# A nanobody at the surface of PemK

The starting design was a 124-residue nanobody (VHH) modelled against the growth inhibitor PemK from Arcobacteraceae.

Target sequence: MNILQYNIYTFNSENSEEMIYAVVLSPNEMNEVLKTVIVAPLCNQCDITPTTFLIDDITRVRLDQITTIEKINVDNYIAKINDSQIQKIKNTLDEMLIK

Starting nanobody: QVQLQESGGGLVQAGGSLRLSCATSTHISSLKNVAWFRQAPGKEREFVAVLINILSLTDYANSVKNRFTISRDNAKNTVYLQMNSLKPEDTAVYYCAARDYYPRSYSEETFKNWGQGTQVTVSS

Folding the sequences together gives this model.
């Protein structure tokens, strides 16, 4: 499967029947070469914080929970987030990690 | 424990439409999936449609795709099943079910909370 930055996929969990919904943050050059991708998980019940925010009326992205997942665990493509959502993620990552 | 109550069932002519409602005792956004199942006389209960409460994703059994639409109203804590182009084979008791995790399958055993069901009868 071709795994693309700022797209949302489901991932298998090794020790659970629960699927992980996550947005891919790693650039496509990494996604093509490495065995892993860097993702931020999505949730519908987690607390809003400066690093966890809504991307629609119910879905939150958890940028404080960025993690690496092996590409073999990717299940399905779900959606691509829009430019406004991408920009908010970028701004937040800038504040968290760069600035 | 989440309580689910279906309503909106009834008798309808083939080709007609009906909207089922599933009222939930908690905020819909606190449930991870809300689904509709149905059981016709003498048959096993089968999956119909699911609302996945992340990105408002939906999925449907092949037999109902493009005829049925699942949706939600967060203010009313209600999930709907809009059923269009009804056929006699859609005759069944329709059940609302909920679960609090995201498993890979839509098997009925993965759903922990169930309503009592509402009868839909489609006459030819």
């Amino acid at each position: 499967m071709n795994i693309l930055q700022y797209n949302i996929y489901t991932f298998n969990s090794e020790n659970s029947e629960e699927m992980i919904y996550a947005v891919v943050l790693s650039p496509n050059e990494m996604n093509e070469v490495l065995k892993t991708v860097i993702v931020a998980p999505l949730c519908n019940q987690c607390d809003i914080t400066p690093t966890t925010f809504l991307i629609d009326d119910i879905t939150r992205v958890r940028l404080d929970q960025i993690t690496t997942i092996e590409k073999i665990n990717v299940d399905n493509y779900i959606a691509k987030i829009n430019d406004s959502q991408i920009q908010k993620i970028k701004n937040t990552l800038d504040e968290m990690l760069i600035k | 424990q989440v309580q689910l109550q279906e309503s909106g069932g009834g008798l309808v002519q083939a080709g007609g439409s009906l909207r089922l409602s599933c009222a939930t005792s908690t905020h819909i956004s606190s449930l991870k999936n809300v689904a509709w199942f149905r059981q016709a006389p003498g048959k096993e209960r089968e999956f119909v449609a699911v609302l996945i409460n992340i990105l408002s994703l939906t999925d449907y059994a092949n037999s109902v795709k493009n005829r049925f639409t699942i949706s939600r109203d967060n203010a009313k804590n209600t999930v709907y099943l809009q059923m269009n182009s009804l056929k006699p084979e859609d005759t069944a008791v329709y059940y609302c079910a909920a679960r609090d995790y995201y498993p890979r399958s839509y098997s009925e055993e993965t759903f922990k909370n169930w309503g009592q069901g509402t009868q839909v009868t489609v006459s030819s």

Numbering runs sequentially along each chain rather than following an antibody scheme. All structures and binding effects were computed, not measured, and may be mistaken.

CDR1 lay along the target loop carrying Asn44 and Gln45, forming backbone hydrogen bonds, while its Lys32 paired with target Glu18. CDR2 set Ile54, Leu55 and Leu57 against a largely nonpolar patch formed by target Ile8, Tyr21, Leu42, Cys43, Thr59 and Ile78. Nearby, framework Arg72 made a salt bridge to target Asp57. CDR3 covered target Glu18, Met19 and Tyr21, and its Arg104 reached target Asn12 and Asp75.

Each design below was made from, and compared with, the best one so far, called the parent. All mutations were in the nanobody.

## CDR2 and the neighbouring CDR1

The design p.Ser29Gln + p.Leu55Tyr was predicted to impair binding. Gln29 kept the backbone hydrogen bond to target Asn44 and added contact with target Ile58. Leu55 had nestled against target Ile8, Leu42 and Thr59. Tyrosine kept Ile8 and the backbone bond to Thr59, but left Leu42 and reached toward target Ile55, Ala79, Ile81 and Gln85. The ring may have fitted less well despite its new partners, although neither mutation was tested alone.

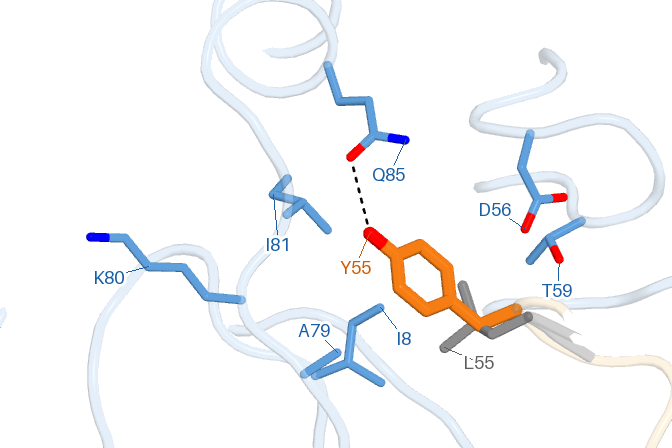
The p.Leu55Tyr site with target Ile8, Thr59, Ala79, Ile81 and Gln85, showing the old side chain in gray, the new one in orange and target residues in blue. Throughout, dashed lines are the polar contacts of just the one model drawn; some don't hold up in repeat predictions, and the text doesn't count them.

The mutation p.Ser56Asp was expected to hurt. Serine had only grazed target Asp57 and Ile58, whereas aspartate placed a negative charge close to that of Asp57. Repulsion was the likely cost, and the binder's Asn53 also lost contact with Ile58. The starting design remained the parent.

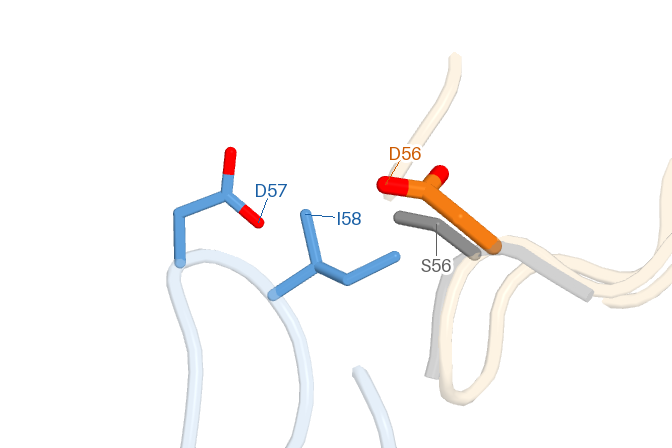
The p.Ser56Asp site beside target Asp57 and Ile58.

## CDR3 and the acidic loop

In CDR3, p.Tyr101Arg was predicted to be neutral and was not kept. Tyrosine had rested against target Glu18. Arginine might seem a natural partner for target Glu17 and Glu18, but it hardly reached either and formed no salt bridge. Elsewhere, binder Asn53 lost its bond to target Asn44, and binder Leu55 left target Leu42.

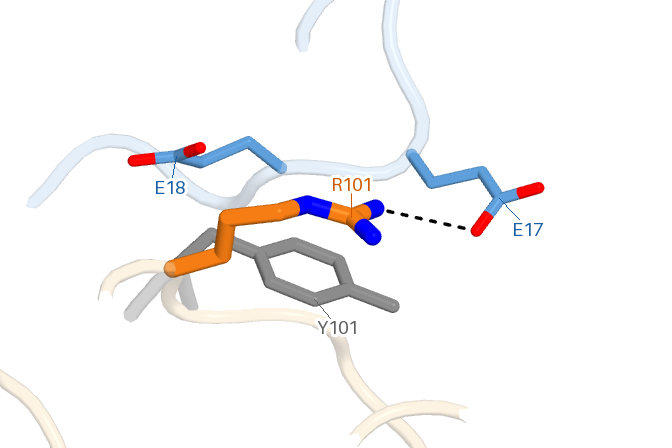
The p.Tyr101Arg site with target Glu17 and Glu18.

Two positions along, p.Pro103Arg was predicted to be beneficial and became the parent. Proline had made only glancing contact with target Glu17, Glu18 and Met19. Arginine lay against Glu17 and formed a salt bridge with it, although binder Lys32 lost its bridge to Glu18. Closer engagement of Glu17 plausibly explained the gain, and removing proline's backbone constraint may have contributed.

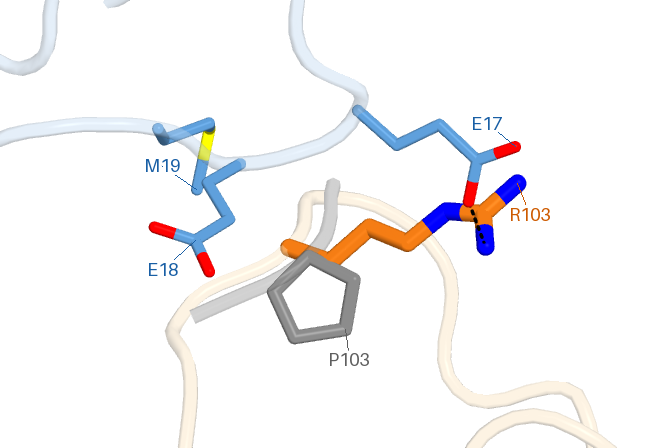
The p.Pro103Arg site with target Glu17, Glu18 and Met19.

At the same position, p.Arg103Ser scored level with the new parent. Serine gave up the salt bridge but stayed against target Glu17 and hydrogen-bonded to its backbone. A positive charge therefore seemed dispensable, provided the residue engaged this loop in another way. Arg103 was retained.

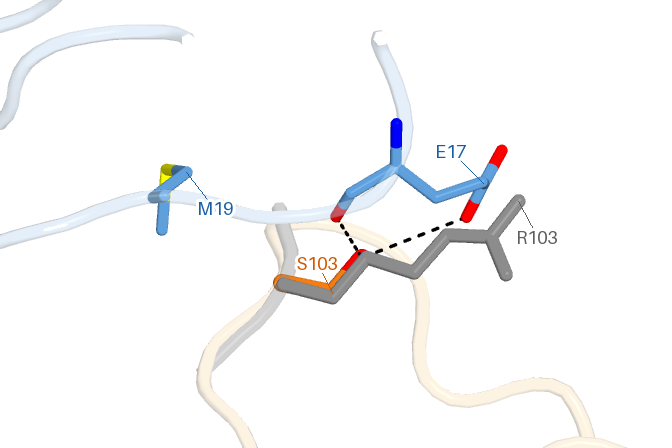
The p.Arg103Ser site with target Glu17 and Met19.

## The flanks of the nonpolar patch

The design carrying p.Leu57Asn underperformed the parent in silico. Leucine had leaned on target Tyr21 and Ile78, which asparagine scarcely touched, and binder Arg104 also lost contact with target Met19. A polar amide was probably a poor substitute for a hydrocarbon side chain over this hydrophobic surface.

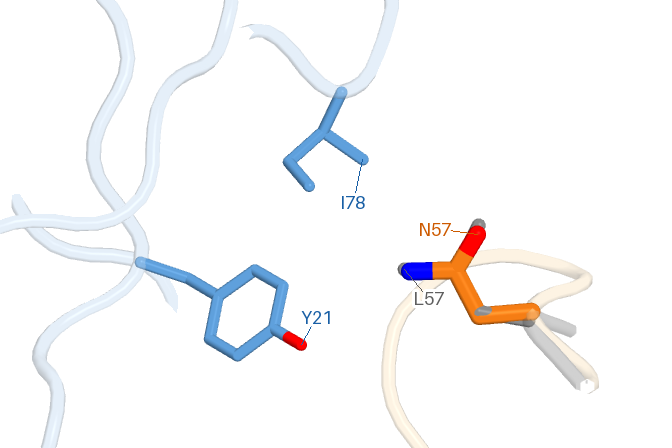
The p.Leu57Asn site with target Tyr21 and Ile78.

The pair p.Lys32Gln + p.Arg104Val was predicted to be strongly deleterious. The complex could not be modelled reliably, so the new contacts were unknown. In the parent, Lys32 only brushed target Asn44 and Gln45, whereas Arg104 hydrogen-bonded to target Asn12, lay against Met19 and paired with Asp75. Short, nonpolar valine could supply neither polar interaction, making it the likelier cause, but the mutations were not separated.

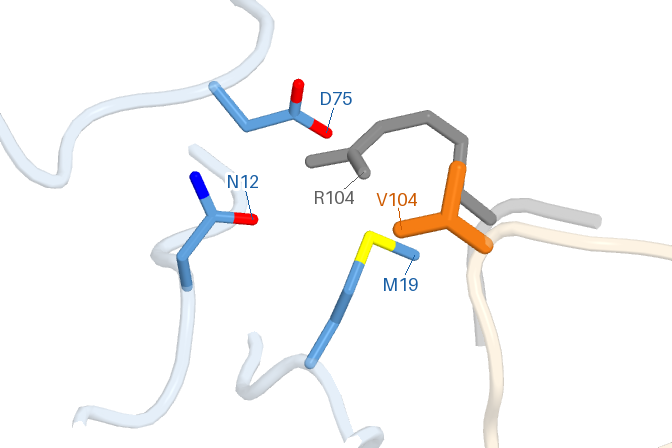
The p.Arg104Val variant laid onto the parent's pose, with target Asn12, Met19 and Asp75.

## Around target Asn44 and Gln45

In CDR1, p.Ser30Ala was expected neither to help nor to hurt. Alanine kept the backbone hydrogen bond to target Gln45 but lost serine's snug contact with that residue. Contacts of binder Ser29 with target Ile58 and of binder Arg104 with target Met19 also lapsed, at no evident cost.

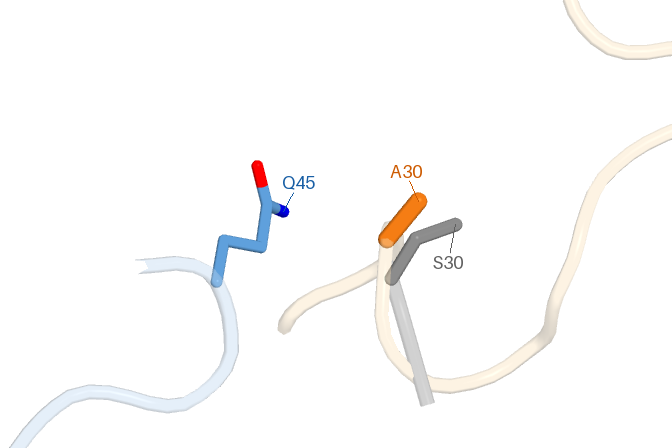
The p.Ser30Ala site beside target Gln45.

The longer substitution p.Ser30Gln was likewise predicted to be neutral. Again only the backbone bond to target Gln45 remained. With both a smaller and a larger residue tolerated, this position appeared to work through its main chain, and serine stayed.

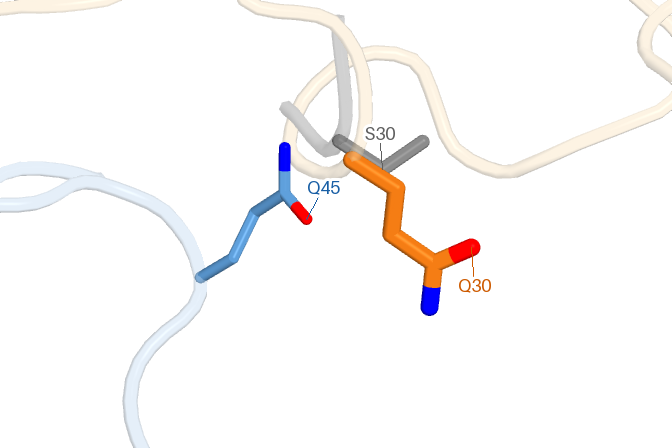
The p.Ser30Gln site beside target Gln45.

The CDR3 mutation p.Tyr102Trp scored on a par with the parent and was not adopted. Tryptophan preserved the backbone-to-backbone hydrogen bond with target Met19 and the contact with target Tyr21, and also extended to target Asn44. Either aromatic ring apparently served, and the extra surface brought no clear reward.

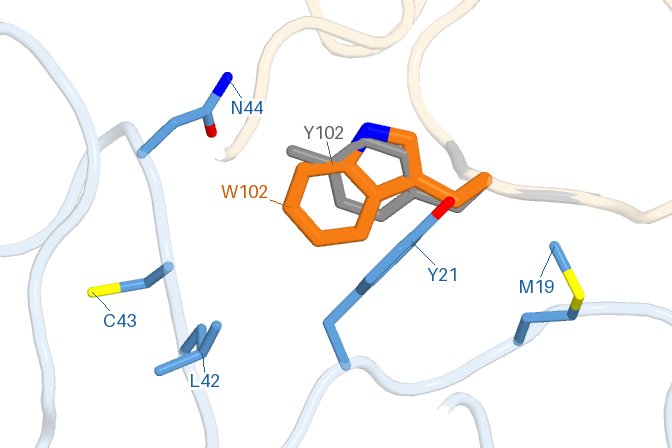
The p.Tyr102Trp site with target Met19, Tyr21, Leu42, Cys43 and Asn44.

Back in CDR1, p.Leu31Phe was predicted to leave binding essentially unchanged. Both residues made a backbone hydrogen bond to target Asn44, and the ring found no additional partner. As at position 30, the main chain seemed to make the useful contact. The parent kept its leucine.

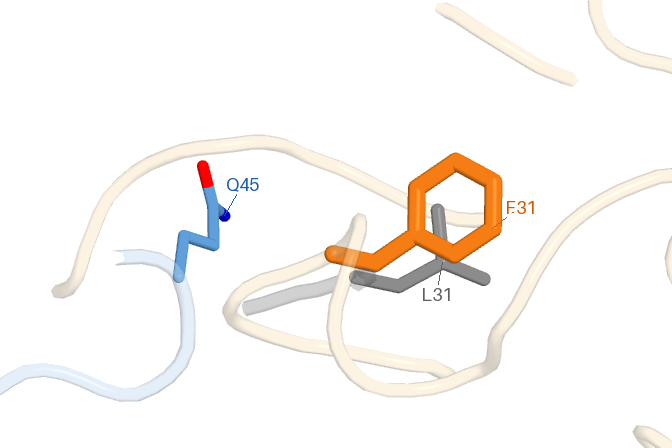
The p.Leu31Phe site near target Gln45.

## The centre of the patch and target Ile58

The truncation p.Ile54Ala scored below the parent. Isoleucine had fitted among target Tyr21, Leu42, Cys43 and Thr59, while alanine reached only Tyr21. Its neighbours found new contacts: binder Ile52 with target Tyr21, binder Leu55 with target Ile55, and binder Ser56 with target Asp57. These apparently failed to compensate for the hydrophobic bulk removed.

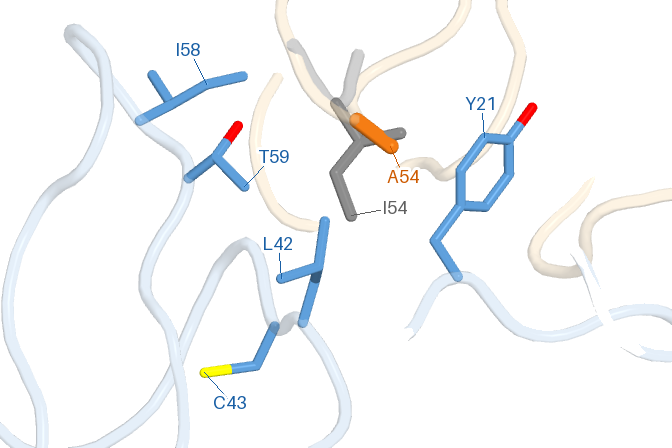
The p.Ile54Ala site with target Tyr21, Leu42, Cys43, Ile58 and Thr59.

Next door, p.Asn53Leu was predicted to improve binding and was carried forward alongside Arg103. In the parent, Asn53 made a backbone hydrogen bond to target Asn44 but no longer held its original contact with target Ile58. Leucine kept the bond and settled against Ile58, a hydrophobic pairing that probably accounted for the gain. Binder Tyr102 also came to rest against target Met19, while binder Ser29 left Ile58.

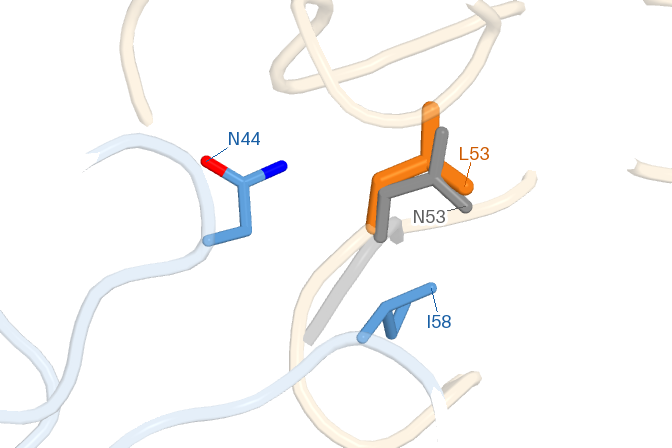
The p.Asn53Leu site with target Asn44 and Ile58.

The design p.Leu53Thr + p.Arg103Asn scored far below this parent. Threonine hydrogen-bonded to target Asn44 but lost leucine's backbone bond and its contact with target Ile58. Asn103 stayed against target Glu17 without a salt bridge. Binder Leu31 also lost its bond to Asn44, while binder Ser30 gained contact with target Gln45 and Tyr102 bonded to Asn44. The earlier tolerance of serine at 103 cast suspicion on position 53, but asparagine lacked serine's bond to the Glu17 backbone, so both mutations may have mattered.

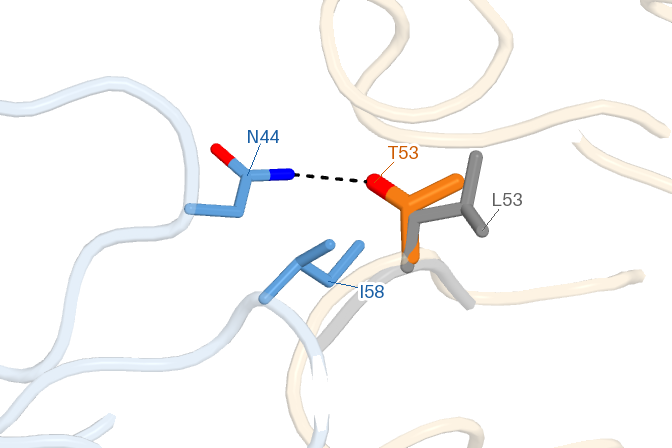
The p.Leu53Thr site with target Asn44 and Ile58.

The aromatic substitution p.Leu53Phe was predicted to be neutral, so leucine stayed. Phenylalanine lost the backbone bond to target Asn44 but lay against both Asn44 and Ile58. Binder Ile52 met target Tyr21, binder Tyr102 hydrogen-bonded to Asn44, and binder Leu55 left target Leu42. Nonpolar cover for Ile58, common to leucine and phenylalanine, seemed to matter more than exact shape.

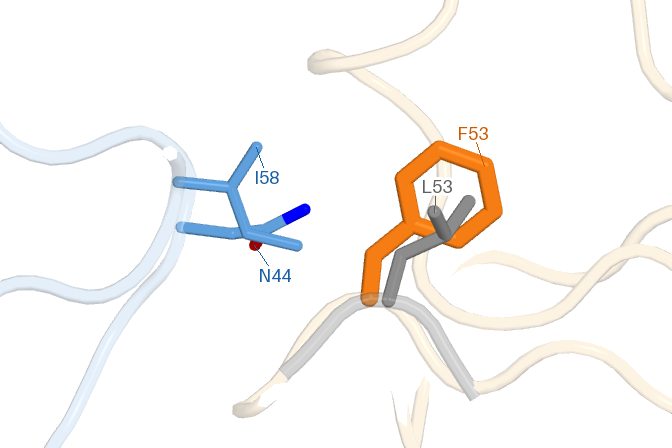
The p.Leu53Phe site with target Asn44 and Ile58.

The combination p.Ser29Thr + p.Asp100Asn outperformed the parent in silico and replaced it. Threonine kept the backbone bond to target Asn44 and, with its extra methyl group, reached target Ile58. Neither residue at 100 made lasting contact with the target, and binder Tyr102 stopped resting against target Met19. Better cover of Ile58 or less negative charge facing an acidic surface could have helped, but neither was isolated. Gln29 had also reached Ile58 in a design that scored poorly, so that contact alone guaranteed nothing.

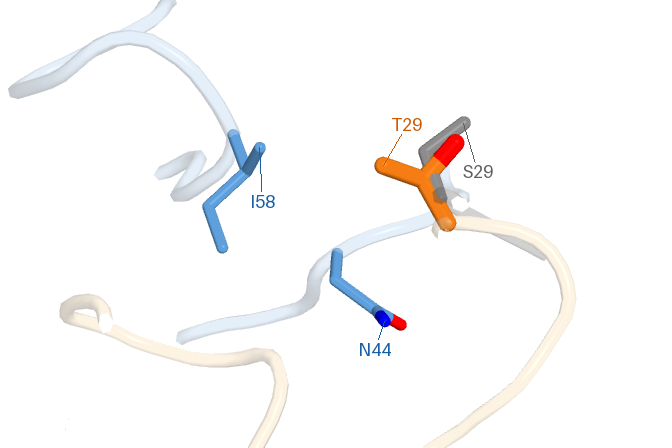
The p.Ser29Thr site with target Asn44 and Ile58.

## The whole interface

The best design overall carried p.Ser29Thr + p.Asn53Leu + p.Asp100Asn + p.Pro103Arg. It scored far above the starting nanobody, and its interface was modelled with confidence.

Final nanobody: QVQLQESGGGLVQAGGSLRLSCATSTHITSLKNVAWFRQAPGKEREFVAVLILILSLTDYANSVKNRFTISRDNAKNTVYLQMNSLKPEDTAVYYCAARNYYRRSYSEETFKNWGQGTQVTVSS

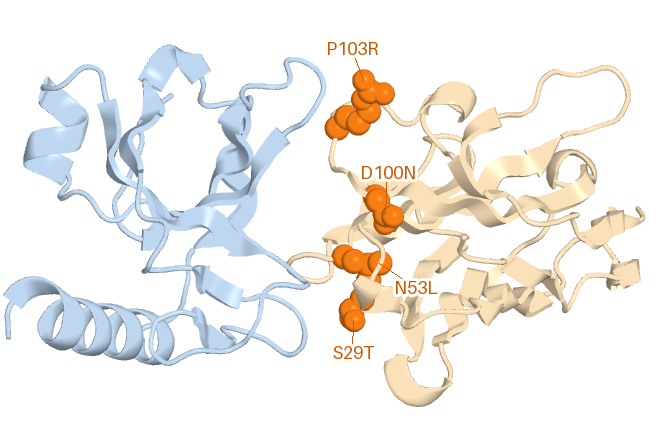
The final complex, with the target in pale blue, the binder in pale orange and side chains that differ from the start as orange spheres.

The predictions favored a hydrophobic CDR2. Binder Ile54 filled the surface formed by target Tyr21, Leu42, Cys43 and Thr59, Leu57 covered target Tyr21 and Ile78, and leucine or phenylalanine at 53 covered target Ile58. Leu55 stayed against target Ile8 and Thr59, though its only replacement was tested in a pair.

Around this core, the models favored backbone hydrogen bonds from binder positions 29 to 31 to target Asn44 and Gln45, with latitude in the side chains at 30 and 31. Threonine at 29 and asparagine at 100 were supported only together. In CDR3, either tyrosine or tryptophan suited position 102, and arginine or serine at 103 engaged target Glu17 better than proline. Salt bridges from binder Arg72 to target Asp57 and from binder Arg104 to target Asp75 persisted in the final model.

The predictions argued against shrinking binder residue 54 to alanine, making 57 polar, or placing an acid at 56 beside target Asp57. With less certainty, because the evidence came from paired mutations, they also discouraged a short polar residue at 53 and the removal of Arg104.